# Editing a minibinder against a Haloarculaceae HAD superfamily hydrolase

The target is a HAD superfamily hydrolase from Haloarculaceae.

Target sequence: MAYETILFDMDGVLLTGYHTDPDVYRQAAAATLADFGIDYDGVPPGLVRPDDVAEIRTTCDDLGLAAAPAWAYRERAATDLENERIVAGDRVPFEDTAVLSALAGDRTLAIVSNNRQGTVRFAADYFDWPVEIARGRYPTLSEFGRRKPDGHLLRWTLDRLGTDDALFVGDRRSDVEAAHRVGIDTALLSRDDVPDGDPEPTHHIESLSELPDLL

Starting binder: MSSFEELEKELRYQRKNIKKLSEKQAKATKKAFKSLLEELERDGIVDDKDALKMMREFIEELEEYLEEFAKK

Folding the sequences together gives this model.
């Protein structure tokens, strides 16, 4: 039996949509400023879609905010807003997630996503996906800085599952790189188009329905 | 360096400076850290028990601080 475990990215793999709508992040940033009592014209880009931890810290310093609690608040607000959108039907499972129940019959499944932990866990429960672990990022600066392609999220999950005999299914180069860094195989899912590049994935698929053929 | 080492440093700073927080800042900080603590405890994933303990203590200190505003 190949692969004791199959790990999945969530956005664009299990859940429709390529990423959280930026308006979720704009609203979360606005809510953060409001509750911390900050008077600011618009929303600061560094709390909407920051590139890294340093941008978050600089933005918060300029606003007179302590970065850790402000970021934790912003992530909680974004989680609440995104989960409301999921309940409203704005994002749904892809049809080929129907394969998950068959896969779970013979092996362990997990989710490993750069999305927020509160949304990843909520989605897994709400859609009743047969996963042992749903791992997103916790609302800390350190977890934000250790998003894929960093191996942190995958390594944590593999350690908790107790196996390195795993396949990671993702739709982005960062997924392939993260899997490479922890030494597991990848299936690069190309629902539309994903350019070839380095490192090479172990498998190329166009649908989750192809996964049984790899096992 | 653990993923929580920076959080511990931040918690130490915040605890020393709690009296500098406005009522709004204290409420928002408490709300954010209570939510974070609940996620970490629910999943049982945190290896750094000192960080969790420090966070619980800080939340309690924030609650005590906020009681001073309620007396007014």
């Amino acid at each position: 039996m190949a692969y004791e475990t199959i790990l999945f990215d969530m956005d664009g793999v299990l859940l429709t949509g390529y990423h959280t709508d930026p308006d979720v992040y704009r609203q979360a940033a606005a809510a953060t400023l409001a509750d911390f009592g900050i008077d600011y014209d618009g929303v600061p880009p560094g709390l909407v879609r920051p590139d890294d931890v340093a941008e978050i810290r600089t933005t918060c310093d300029d606003l007179g905010l302590a970065a850790a609690p402000a970021w934790a608040y912003r992530e909680r607000a974004a989680t609440d807003l995104e989960n409301e959108r999921i309940v409203a039907g704005d994002r749904v499972p892809f049809e080929d997630t129907a394969v998950l129940s068959a896969l779970a019959g013979d092996r362990t499944l997990a989710i490993v996503s750069n999305n927020r932990q509160g949304t990843v866990r909520f989605a897994a429960d709400y859609f009743d996906w047969p996963v042992e672990i749903a791992r997103g990022r916790y609302p800390t600066l350190s977890e934000f800085g250790r998003r894929k392609p960093d191996g942190h999220l995958l390594r944590w999950t593999l350690d908790r599952l107790g196996t390195d005999d795993a396949l990671f299914v993702g739709d982005r180069r960062s997924d392939v790189e993260a899997a490479h860094r922890v030494g597991i195989d990848t299936a690069l899912l190309s629902r539309d188009d994903v350019p070839d590049g380095d490192p090479e994935p172990t498998h190329h698929i166009e649908s989750l329905s192809e996964l049984p053929d790899l096992l | 360096m653990s993923s929580f080492e920076e959080l511990e440093k931040e918690l130490r700073y915040q605890r020393k400076n709690i009296k500098k927080l406005s009522e709004k800042q204290a409420k928002a900080t408490k709300k954010a850290f209570k939510s974070l603590l609940e996620e970490l405890e629910r999943d049982g994933i945190v290896d750094d028990k000192d960080a969790l303990k420090m966070m619980r203590e800080f939340i309690e200190e924030l609650e005590e601080y906020l009681e001073e505003f309620a007396k007014k």

All structures and binding effects described here are computed, and none is measured.

## The N-terminus and the loop after helix 2

Step 1 is S3->A, in the binder's first helix, where serine hydrogen-bonds to target S142 through a backbone contact. Affinity is expected to stay about the same. Alanine gives up that bond and rests against target E143, which suggests the bond is dispensable. The starting design remains the template, the best design so far.

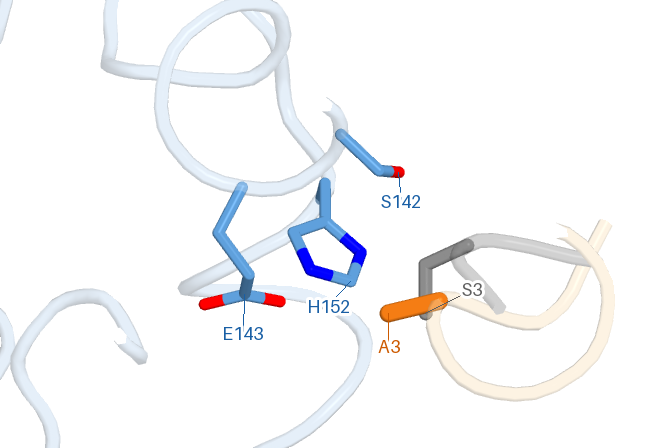
S3->A near target S142, E143 and H152, with the old side chain gray, the new one orange and target residues blue. These views use one predicted model apiece and draw its polar contacts as dashes; the text goes by what most predictions agree on, which may be fewer bonds.

Step 2, I45->N, changes a binder loop residue that lies against target Y138 and W156. No real change in affinity is expected, and the template keeps I45. Asparagine only grazes target W156 and R160, so the isoleucine's contact with the two rings seems to contribute little.

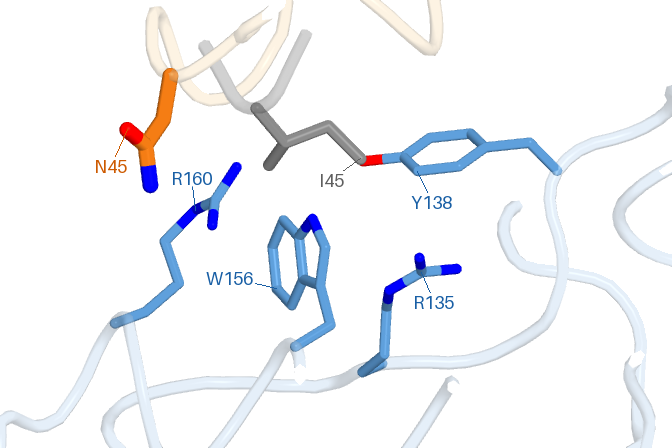
I45->N with target R135, Y138, W156 and R160.

## Helix 2 and the target surface beneath it

Step 3 makes L36->Y, where the binder's leucine sits against target P139 and T140. This edit is expected to reduce affinity and is dropped. Tyrosine keeps both neighbors and adds target Y138, but binder F33 loses target A68 and binder D43 no longer nestles against Y138. Those losses also occur with neutral edits, so they explain little; the ring may simply be too bulky here.

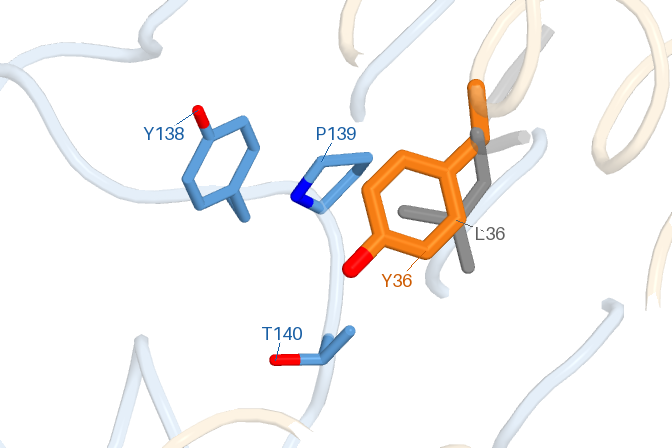
L36->Y with target Y138, P139 and T140.

In step 4, A28->P replaces a binder alanine tucked against target D35, F36 and Y73. Expected affinity hardly moves, so A28 stays. Proline touches the same residues, and binder Q25 gains a hydrogen bond to the backbone of target G64. Proline often disrupts helices, but its compact ring apparently fits this spot.

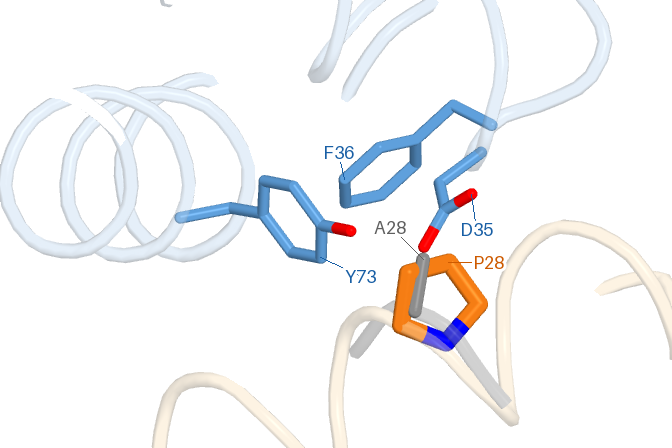
A28->P with target D35, F36 and Y73.

Step 5 tries L40->I on a binder leucine that leans on target Y138. The swap is expected to leave affinity much as it is, and is not kept. Isoleucine still meets Y138. Binder S3 and F4 gain contacts while F33, L36 and D43 lose some, so the changes may cancel.

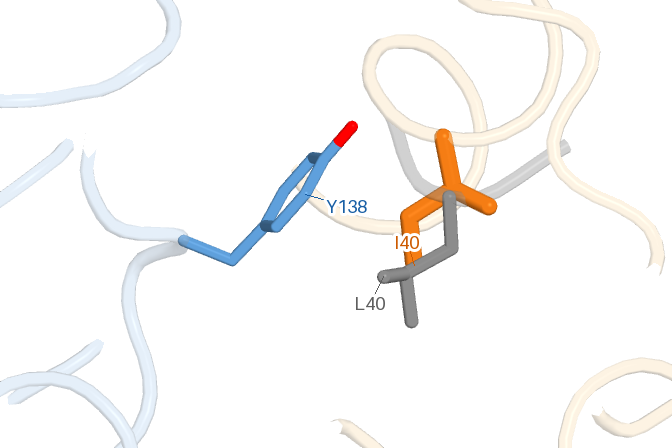
L40->I beside target Y138.

## The start of helix 1

Step 6 is L7->P, at a binder position with no consistent target contact. Essentially the same affinity is expected, and the template is unchanged. Proline makes no lasting contact either, though binder E6 now meets target L141 and binder E39 meets target P139. Any distortion this early in the helix seems tolerable.

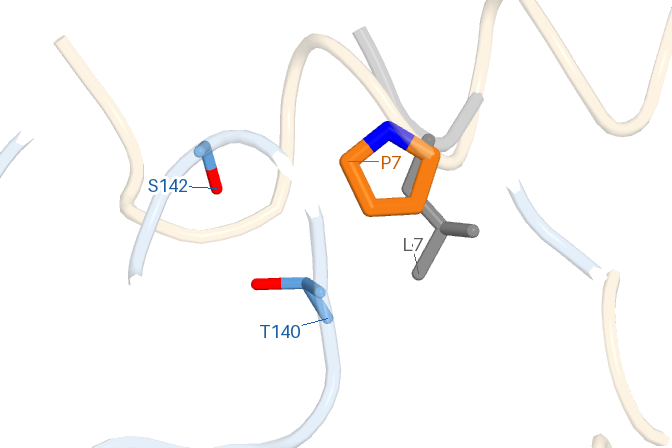
L7->P near target T140 and S142.

Step 7, E6->A, removes the binder glutamate that forms a salt bridge with target R57. This is expected to have little effect on affinity, so E6 is retained. Alanine just brushes target S142. Exposed salt bridges often add little because water solvates both charges well, which may apply here.

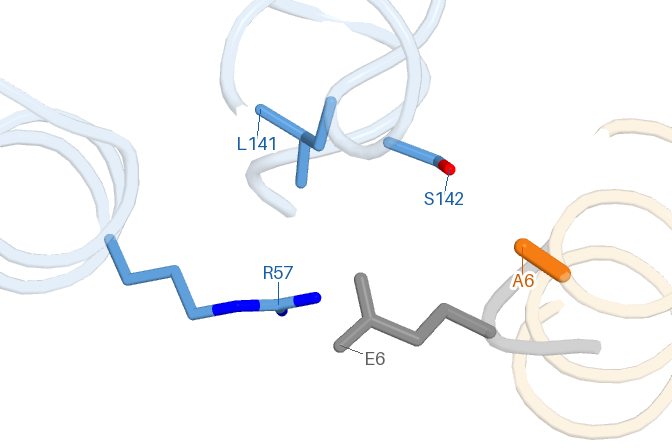
E6->A with target R57, L141 and S142.

## The loop and helix 2 along the target's aromatic residues

Step 8 makes I45->L in the binder loop, at the isoleucine touching target Y138 and W156. The expected affinity matches the template's, and I45 stays. Leucine holds on to W156 but loses Y138. Together with the asparagine result, this suggests a permissive position.

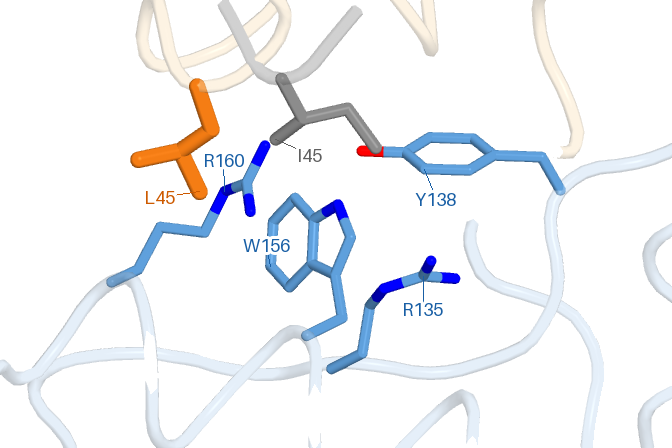
I45->L with target R135, Y138, W156 and R160.

In step 9, T29->I alters a helix 2 threonine resting on target P69. No appreciable shift in affinity is expected, and the edit is set aside. Isoleucine keeps P69 and reaches target F36, while binder F33 loses target A68. A nonpolar side chain suits these neighbors, but the added contact apparently brings no net benefit.

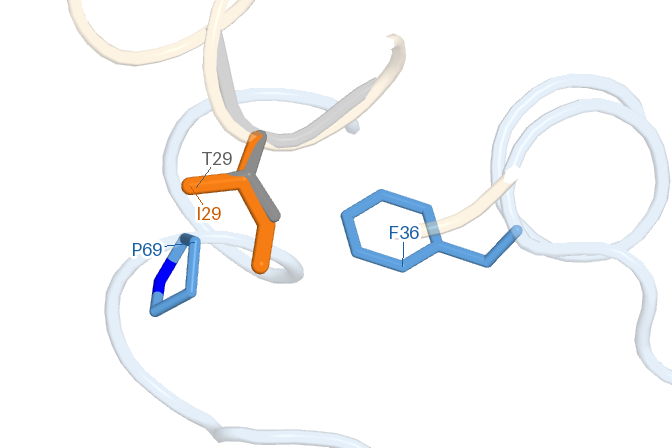
T29->I with target F36 and P69.

Step 10 is L36->T, at the binder leucine against target P139 and T140. Affinity is expected to hold steady, so the template keeps leucine. Threonine retains only P139, which binder E39 now touches too. Set beside the tyrosine result, this suggests that the site accepts a smaller side chain more readily than a larger one.

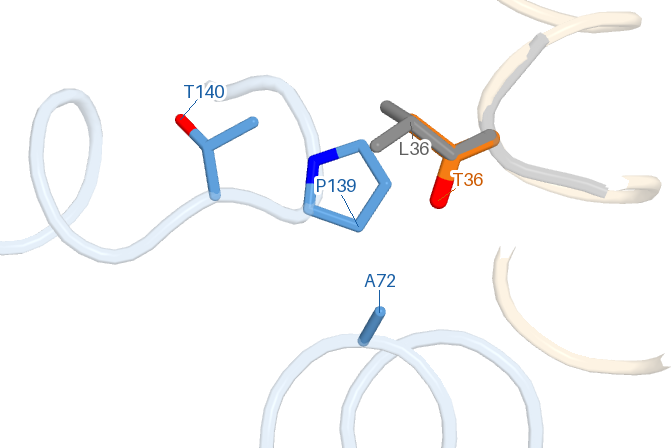
L36->T with target A72, P139 and T140.

Step 11, E39->T, shortens a helix 2 glutamate lying along target Y138. It is expected to reduce affinity and is discarded. The binder shifts on the target: T39 meets target R76, the binder's N-terminus gains contacts at target T140 and E143, and binder A28 leaves target D35, F36 and Y73. Losing that seat is a plausible cause, perhaps prompted by threonine's shorter reach or weaker preference for helices.

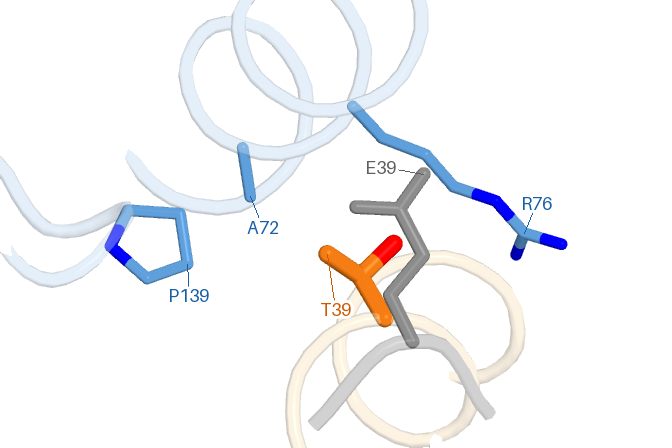
E39->T with target A72, R76 and P139, the old binder overlaid on the new pose.

## Helix 1 side chains facing the target

Step 12 makes S3->L, at the binder serine with the backbone hydrogen bond to target S142. The edit is expected to enhance affinity, and this design becomes the template. Leucine lightly contacts target Y138, T140 and E143. Binder E39 gains target P139, while binder F33 loses target A68 and binder L36 loses target T140. Since alanine made no difference, leucine's longer nonpolar side chain may be what helps, though such faint contacts are a thin explanation.

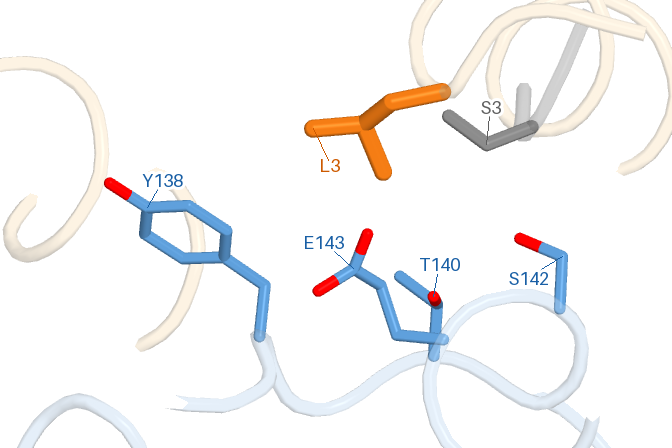
S3->L with target Y138, T140, S142 and E143.

Step 13 adds E10->D to the L3 template, where the binder's glutamate touches target A68. The expected effect on affinity is negligible, so E10 stays. Aspartate keeps A68 and forms a salt bridge with target R57. Binder F33 and L36 recover their lost contacts, while binder K31 leaves target Y73. As in step 7, pairing with R57 seems to matter little.

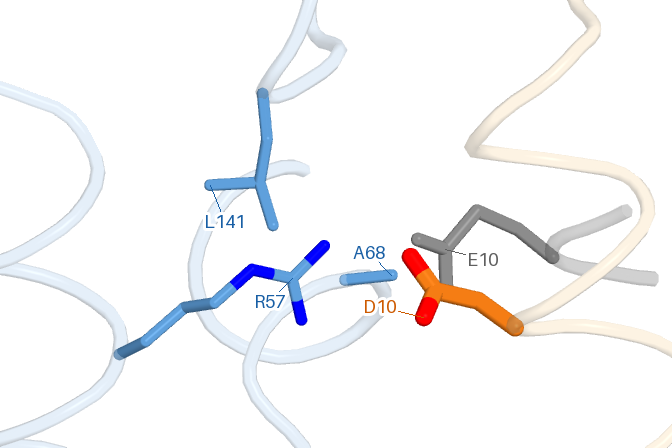
E10->D with target R57, A68 and L141.

## The two ends of helix 2

Step 14, L40->G, strips away the binder side chain that leans on target Y138. This is expected to enhance affinity, and the template now carries both L3 and G40. Glycine scarcely reaches Y138, but binder L36 gains a backbone hydrogen bond with it and a contact with target A72. Binder E6 also bonds to the backbone of target S142. In exchange, binder E39 loses Y138 and P139, and binder D43 loses its hydrogen bond to Y138. Removing bulk probably lets the helix settle closer around the tyrosine, which the leucine-sized isoleucine of step 5 would not allow.

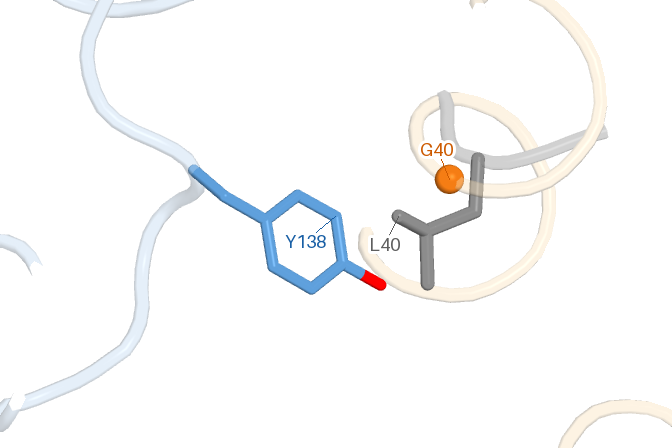
L40->G beside target Y138.

Step 15 is Q25->L, early in helix 2, where the template's glutamine rests against target F36. The edit is expected to reduce affinity sharply and is not adopted. The binder moves, leaving leucine with only a glancing contact to target A66. Binder A28 loses target D35, and distant binder E6 lets go of target S142. Glutamine's length or polar tip may help position the helix, though the contacts do not show why leucine causes the shift.

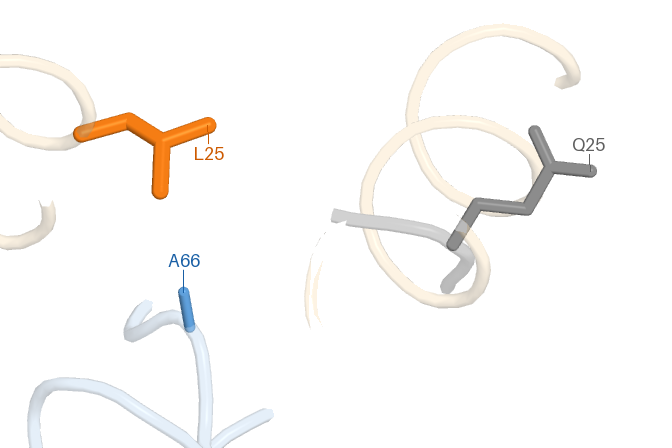
Q25->L near target A66, the old binder overlaid on the new pose.

## The whole interface

The best design is the step 14 template, with S3->L and L40->G, and it is predicted to bind more tightly than the start.

Final binder: MSLFEELEKELRYQRKNIKKLSEKQAKATKKAFKSLLEEGERDGIVDDKDALKMMREFIEELEEYLEEFAKK

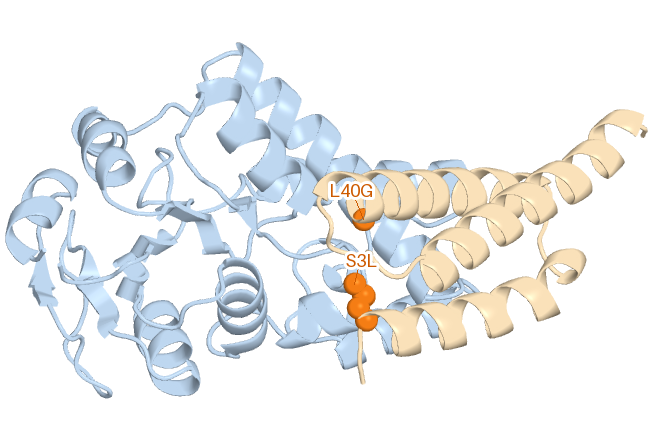
The final complex, target pale blue and binder pale orange, with side chains that differ from the start as orange spheres.

The predictions favor keeping binder helix 2 seated across target D35, F36, P69, A72 and Y73. Binder Q25, A28, T29, K31, A32 and F33 form that seat, with K31 pairing with D35. Keep glutamine at 25 and a compact residue at 28; position 29 accepts threonine or isoleucine.

Around target Y138, the predictions favor leaving room: glycine at binder 40, leucine or threonine at 36, and leucine at 3, which lies against Y138 in the final model. Beyond that, binder R42 and D43 form salt bridges with target D125 and R121, respectively, and the backbone of binder G44 bonds to target R160, though none of these positions is tested. Binder positions 6, 7, 10 and 45 tolerate the edits tried, and a salt bridge to target R57 brings no evident gain.

The edits to avoid, on these predictions, are tyrosine at binder 36, threonine at 39 and especially leucine at 25. The latter two move the binder and weaken the contacts that seat A28.